Side-chain changes in a minibinder against a PB1 domain-containing protein

The binder covers a surface made of a helix bearing aliphatic and tyrosine side chains, neighbouring strands with exposed leucines, and largely polar loops. It belongs to a PB1 domain-containing protein from Heteroscleromorpha, and the 81-residue minibinder meets it with its first two helices.

Target sequence: MSLIVKASLYGNWGRPEPLETRRFSIDQEVATSFTYLTQKLAQVFSNLEADKIIVTYADADGDKVTISTDDELTEALSQFDGTIFRIAIKSKLIANYYA

Starting binder: DAFLADLLRRMEMLIMRAVRAYPGQRRRIRRMARLDMRAVKLWDKLQKTKSKKKRRRYRRRILRLARRLMKTLRRAIAASQ

Backbone model:
């Protein structure tokens, strides 16, 4: 059994379009591990480091909610009722150069 | 202008790659980011004007900035070998 994730990477340029979108699966046994999620994101997106990734999702109210812990990931998944879990991500590394 | 939008996305992706791959090249990476920011400002102007003359000028300038960014990246790669 697998969770299908669709992750969209956003940049610093302020436009609504993502820089890159990637789709991958996570085994249900590890789907609530935030560390596993960020490590997988760093494998899938070649320009990211696992400890420098900001993860958000859109909740039922349409609000952008940050995920940074296992509990927050579990909560996001508990609200998820489809087959594709959609998240938005950003890199913390690049901000220093766009001062 | 789907081509230019894709080009701008690729420019930021190249900067992200450079930050990770060539962290010692701070001056060159900062130059790349400045070129990207200038290109984004021109893109915003391009979306707001209907003048065919100004639109052609903005497109040409964005392309020049992209070429300068790619040249700066190549120099950062060469300096890191």
């Amino acid at each position: 059994m697998s969770l299908i994730v669709k992750a969209s990477l956003y940049g610093n340029w302020g436009r609504p379009e993502p820089l890159e979108t990637r789709r991958f699966s996570i085994d249900q046994e590890v789907a609530t591990s935030f560390t596993y999620l960020t490590q997988k994101l760093a494998q899938v997106f070649s320009n990211l480091e696992a400890d420098k990734i900001i993860v958000t999702y859109a909740d039922a109210d349409g609000d952008k909610v940050t995920i940074s812990t296992d509990d927050e990931l579990t909560e996001a998944l508990s609200q998820f009722d489809g087959t594709i879990f959609r998240i938005a991500i950003k890199s913390k590394l690049i901000a220093n150069y766009y001062a | 202008d789907a081509f230019l939008a894709d080009l701008l996305r690729r420019m930021e992706m190249l900067i992200m790659r450079a930050v990770r791959a060539y962290p010692g090249q701070r001056r060159r990476i900062r130059r790349m980011a400045r070129l990207d920011m200038r290109a984004v400002k021109l893109w915003d102007k391009l979306q707001k004007t209907k003048s065919k003359k100004k639109r052609r000028r903005y497109r040409r300038r964005i392309l020049r900035l992209a070429r300068r960014l790619m040249k700066t990246l190549r120099r950062a790669i060469a300096a890191s070998q």

All structures and binding effects here, however plausible, are computed rather than measured.

Glu12 to Asp with Met16 to Glu, in binder helix 1, is worth a look, because it impairs predicted binding. Originally, Glu12 hydrogen-bonds to the backbone of target Asn12, and Met16 lies against target Leu9, Leu19 and Ile94. The variant cannot be placed reliably, but shorter reach and a charge among hydrophobic residues are plausible costs. The starting design stays.

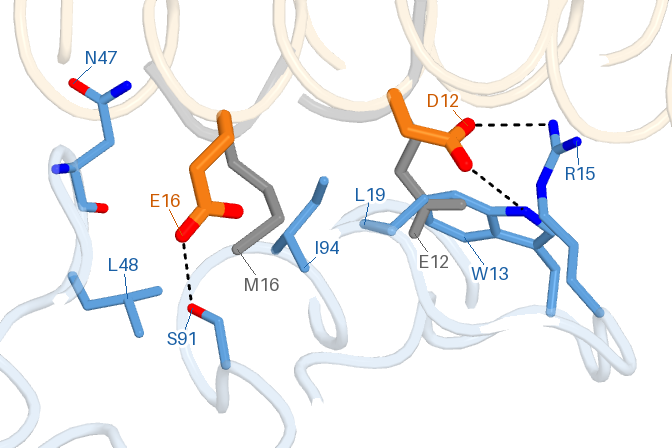
Glu12 to Asp and Met16 to Glu, with old side chains gray, new ones orange, and target residues, including Leu19 and Ile94, blue. In every panel, a dashed line is a polar contact in that particular model; only those that persist from model to model count as bonds in the text.

A helix 2 pair, Ile29 to Val and Val40 to His, strengthens predicted binding. Position 29 still touches target Tyr97. His40 keeps valine's contact with target Trp13 and adds hydrogen bonds to it and Arg15. Binder Asp36 also gains a hydrogen bond to Trp13, and binder Asp44 a salt bridge to Arg15. This polar network may explain the gain, though neither change is tested alone. Both carry forward.

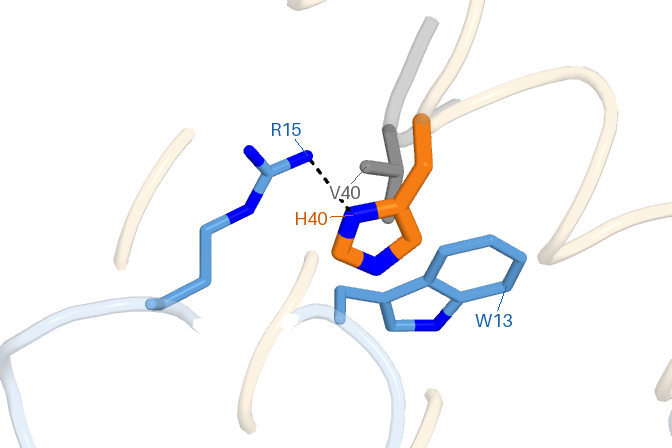
Val40 to His beside target Trp13 and Arg15.

Three changes are made to the binder: Glu12 to Asp, Met13 to Ala and Asp44 to Tyr. The predicted outcome is a large decline, with no trustworthy bound arrangement. Tyrosine cannot form the salt bridge to target Arg15, alanine probably gives up methionine's contact with target Leu19 and Glu20, and position 12 is again shortened.

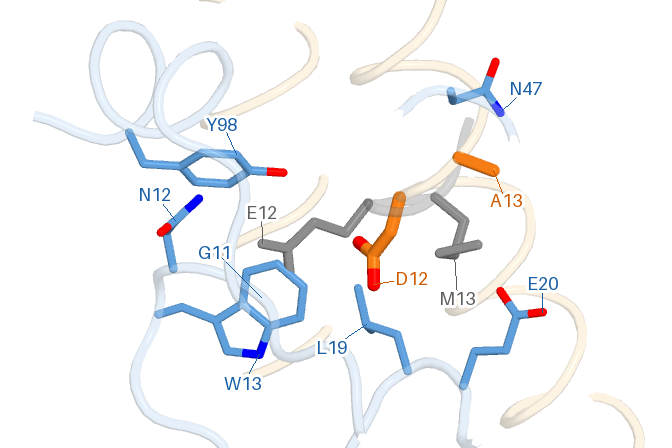
Glu12 to Asp and Met13 to Ala near target Asn12, Leu19 and Glu20.

Ile15 to Tyr with Arg20 to Tyr, in helix 1, deserves attention because it greatly impairs modelled binding. Tyr15 stays on target Ile94 and adds a hydrogen bond to Tyr98. Tyr20, however, loses arginine's hydrogen bonds to the target backbone at Ser46 and Leu48, and its salt bridge to Glu49. Releasing that loop may outweigh the added contact.

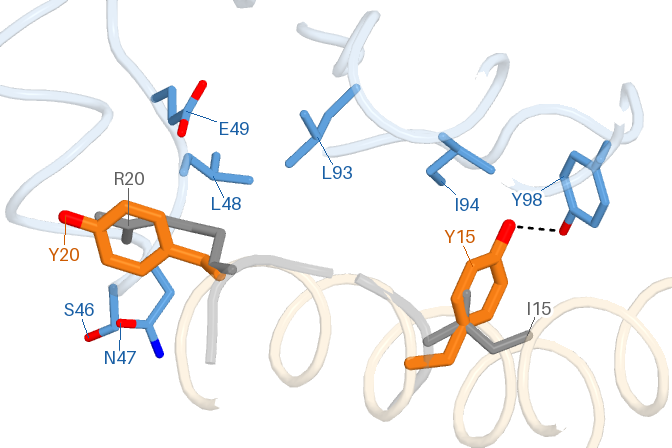
Arg20 to Tyr and Ile15 to Tyr with target Ser46, Leu48, Glu49 and Tyr98.

An exchange of charged helix 1 residues, Arg17 to Glu and Arg20 to Lys, strengthens predicted binding. Glu17 settles against target Asn47, which arginine only grazed. Lys20 preserves the backbone hydrogen bonds without the salt bridge to target Glu49, suggesting that this bridge is dispensable. Both changes join the best design so far.

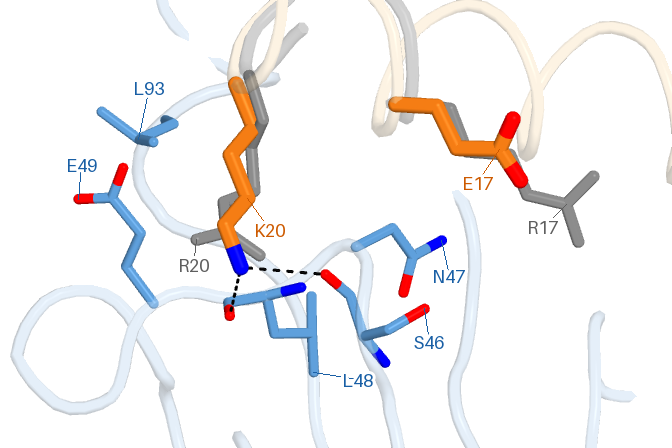
Arg20 to Lys and Arg17 to Glu beside target Ser46 through Glu49.

The binder next receives Ile15 to Phe and Arg26 to Leu. Predicted binding is about the same. Phe15 reaches beyond target Ile94 to Tyr97 and Tyr98, but position 26 in helix 2 nearly lets go of Tyr97, and binder Met16 leaves target Leu19. Gains and losses may cancel, and neither change is kept.

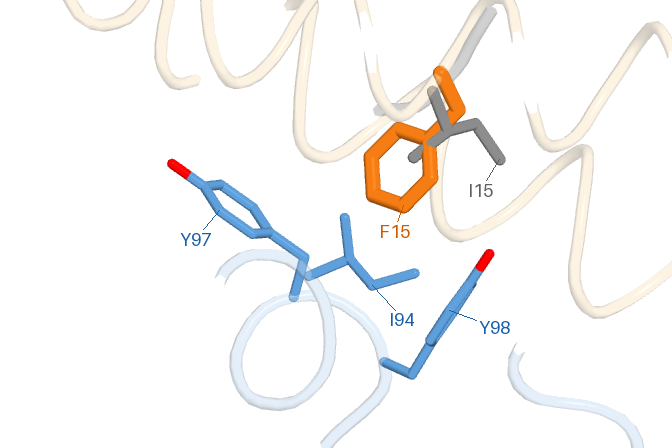
Ile15 to Phe with target Ile94, Tyr97 and Tyr98.

Glu12 to Met with Val19 to Ala is worth noting, because it impairs predicted binding. Methionine lies against target Trp13 and Leu19 but lacks glutamate's hydrogen bonds to Asn12 and Trp13. Binder Ala19 retains target Leu93 and loses Tyr97. Either the missing polar bonds or the smaller side chain could be responsible.

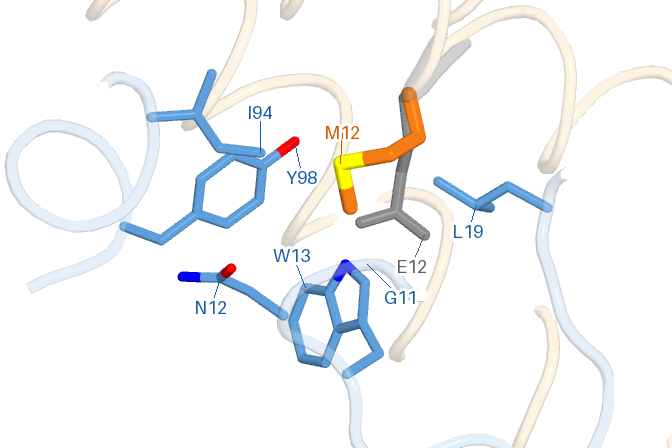
Glu12 to Met near target Asn12, Trp13 and Leu19.

A polar pair in helix 2, Arg30 to His and Asp44 to Asn, weakens computed binding. Histidine rests on target Tyr97 as arginine did, whereas neutral Asn44 makes no lasting contact. The lost salt bridge to target Arg15 seems the likelier cause.

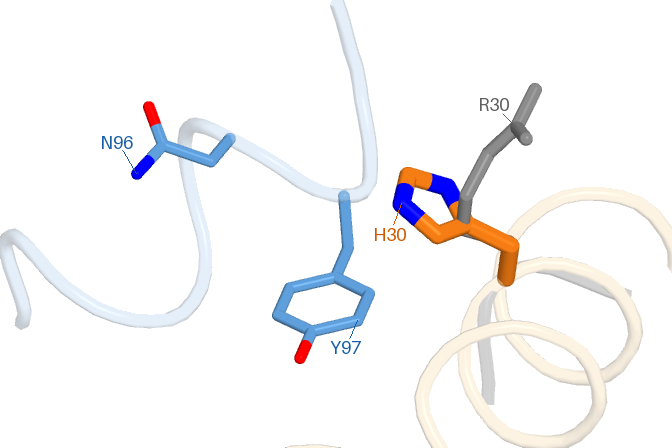
Arg30 to His beside target Asn96 and Tyr97.

A change is made in each binder helix: Met16 to Leu, Gln47 to Leu and Arg61 to Gln. The predicted outcome is an improvement. Leu16 keeps target Asn47 and Ile94 but gives up Leu9 and Leu19, while binder positions 47 and 61 have no persistent target contact before or after. The contacts do not explain the gain. All three changes enter the best design so far.

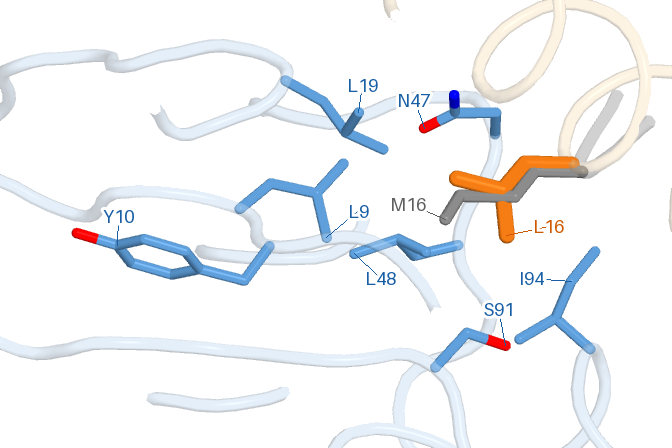
Met16 to Leu among target Leu9, Leu19, Asn47 and Ile94.

Lys20 to Arg with Ala33 to Phe merits a look, because it impairs modelled binding. Arginine keeps the backbone bond to target Ser46 but not Leu48. Phe33, in helix 2, touches target Tyr97 and Tyr98 as alanine did, yet binder Asp36 loses its hydrogen bond to Tyr98. The bulky ring may disturb its neighbours.

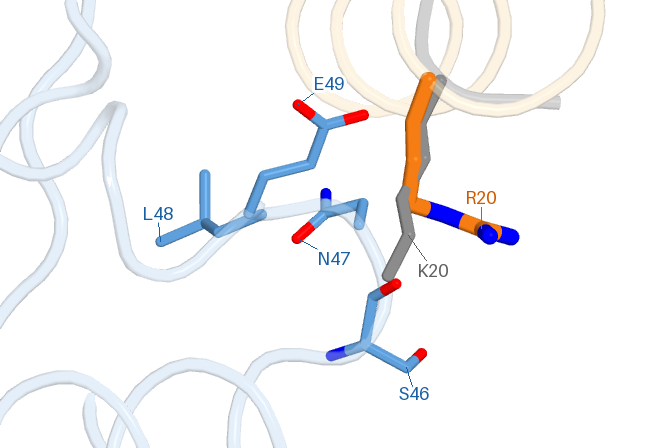
Lys20 to Arg beside target Ser46 through Glu49.

A pair facing the target loops, Lys20 to Arg and His40 to Glu, greatly weakens predicted binding. Arg20 again misses the backbone of target Leu48. Glu40 trades histidine's hydrogen bonds to target Trp13 and Arg15 for a salt bridge to Arg15, which apparently cannot offset the combined losses.

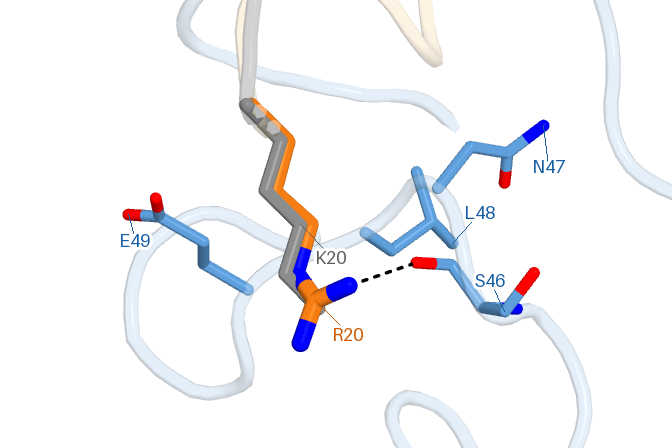
Lys20 to Arg with target Ser46, Asn47, Leu48 and Glu49.

Helix 1 receives Glu12 to Thr, Leu16 to Val and Val19 to Ala. The computed outcome is a large decline. Thr12 loses the backbone bond to target Asn12, and Ala19 only brushes the target helix, although Val16 retains leucine's partners. Together, these shorter side chains probably leave the interface underfilled.

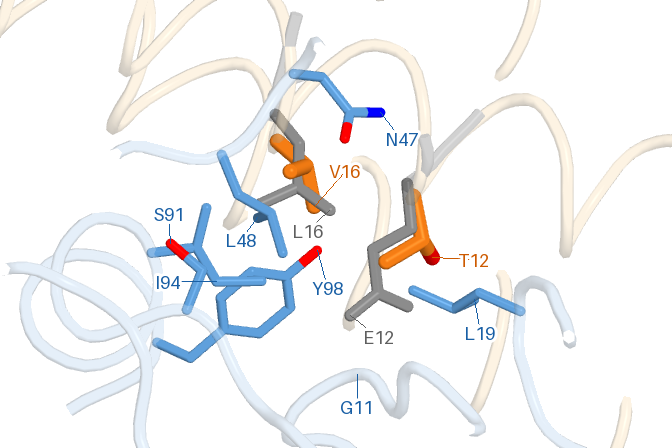
Leu16 to Val and Glu12 to Thr near target Leu19, Asn47 and Ile94.

The variant with Glu17 to Lys, Val19 to Leu and Ala33 to Phe is of interest because it impairs predicted binding. Lys17 scarcely reaches target Asn47, while binder Leu19 keeps valine's partners. Phe33 adds target Ile94, but binder Ile15, Arg30 and Asp36 lose packing against that helix, again suggesting crowding.

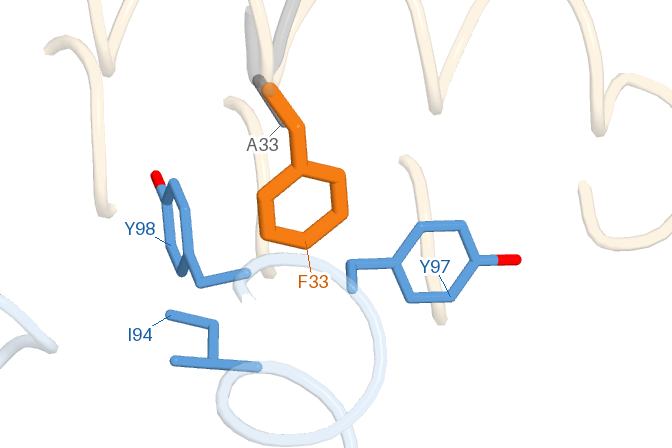
Ala33 to Phe with target Ile94, Tyr97 and Tyr98.

A helix 1 trio, Met13 to Asn, Leu16 to Met and Lys20 to Trp, sharply weakens modelled binding. Asn13 gives up nearly all of methionine's contact with target Leu9, Leu19 and Glu20, and Trp20 loses the bonds to the loop backbone. Both are plausible costs. Met16 regains target Leu9 but leaves Asn47.

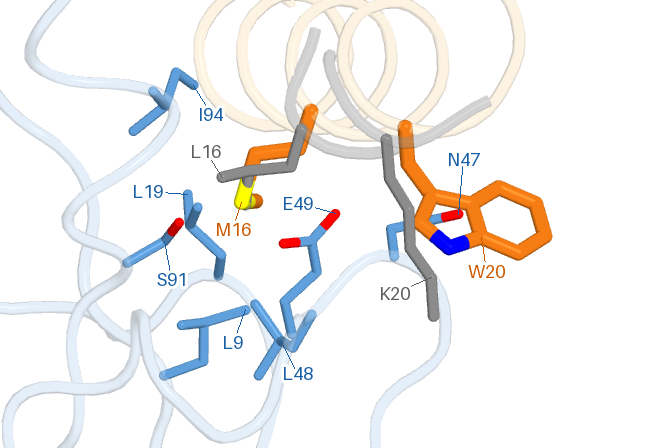
Leu16 to Met and Lys20 to Trp near target Leu9, Asn47 and Ile94.

The binder is given Val19 to Ala, Lys20 to Arg and His40 to Met. The predicted outcome is a steep decline. Ala19 keeps its partners here, while Arg20 lacks the bond to target Leu48. Met40 touches target Trp13 and Arg15 without hydrogen bonding, and binder Asp36 and Asp44 lose their polar links to them. Packing alone seems a poor substitute for that network.

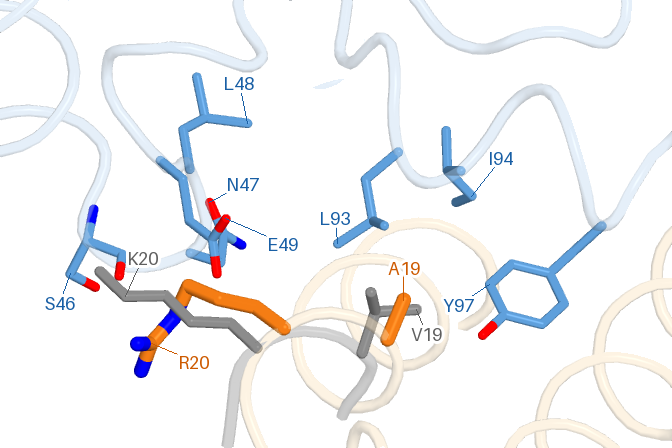
Lys20 to Arg and Val19 to Ala near target Ser46, Leu48, Leu93 and Tyr97.

Combining Met13 to Tyr, Ile15 to Tyr and Lys20 to His is worth a look, because it greatly impairs predicted binding. Tyr13 hydrogen-bonds to target Glu20 but leaves the strand leucines, and Tyr15 bonds to the backbone of target Ile94. His20 loses lysine's backbone bonds, and binder His40 its bond to target Trp13. The new bonds apparently do not compensate.

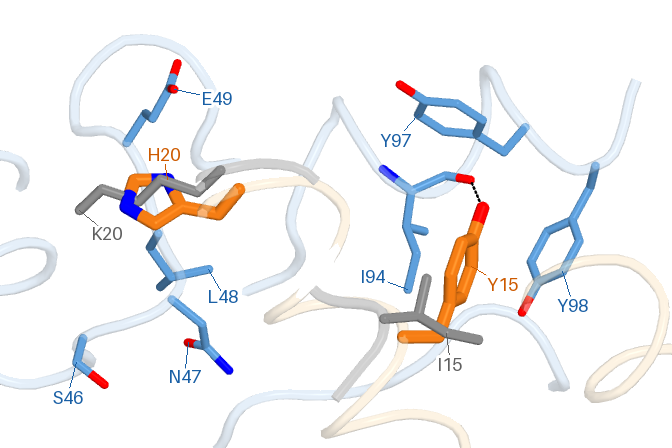
Lys20 to His and Ile15 to Tyr with target Ser46, Leu48, Ile94 and Tyr98.

A pair one helical turn apart, Leu16 to Phe and Val19 to Glu, severely weakens computed binding. Phe16 extends to target Leu9, Leu19, Leu48 and Ser91, and Glu19 adds a hydrogen bond to target Tyr97. These added contacts do not explain the decline, though crowding or a partly buried charge might.

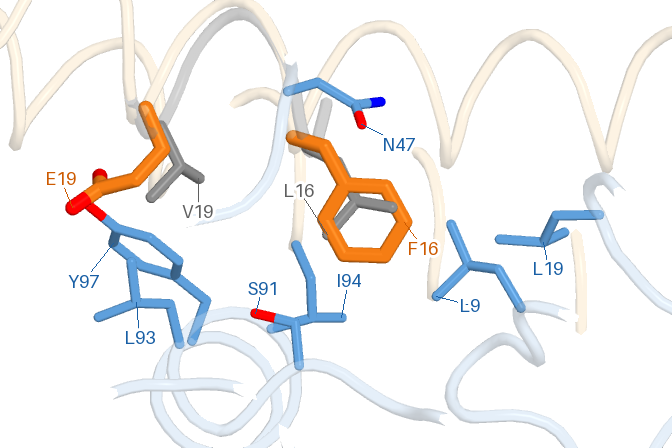
Leu16 to Phe and Val19 to Glu among target Leu9, Leu19, Leu93, Ile94 and Tyr97.

The best design overall carries Met16 to Leu, Arg17 to Glu, Arg20 to Lys, Ile29 to Val, Val40 to His, Gln47 to Leu and Arg61 to Gln. Its predicted binding is far better than the starting design's.

Final binder: DAFLADLLRRMEMLILEAVKAYPGQRRRVRRMARLDMRAHKLWDKLLKTKSKKKRRRYRRQILRLARRLMKTLRRAIAASQ

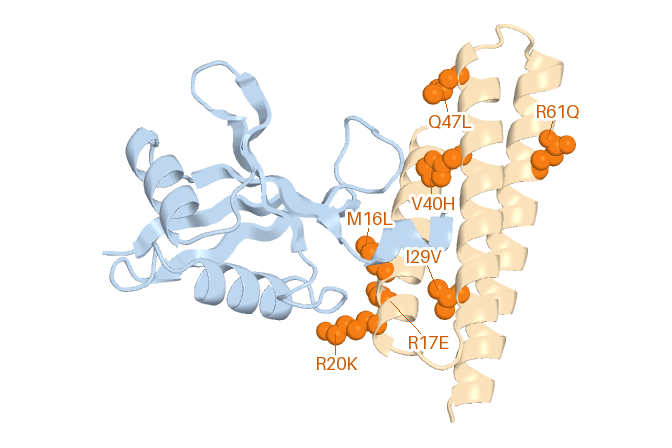
The whole final complex, with the target pale blue, the binder pale orange and side chains that differ from the start as orange spheres.

The predictions favor a hydrophobic centre flanked by polar anchors, although each preference is inferred from changes made in groups. On binder helix 1, they favor Glu12 reaching the backbone of target Asn12, and Lys20 bonding to the backbone of target Ser46 and Leu48, with binder Glu17 alongside. Between these anchors, binder Met13, Ile15, Leu16 and Val19 supply moderately sized nonpolar side chains for the target's strands and helix. On helix 2, they favor a small Ala33 against target Tyr97 and Tyr98, and the polar binder set of Asp36, His40 and Asp44 around target Trp13 and Arg15.

The predictions argue against shortening binder position 12 or making it nonpolar, shrinking 13 or 19, placing acids at 16 or 19, putting rings at 16, 20 or 33, and replacing His40 or Asp44. Extra contacts seem to offer little when the polar anchors are lost.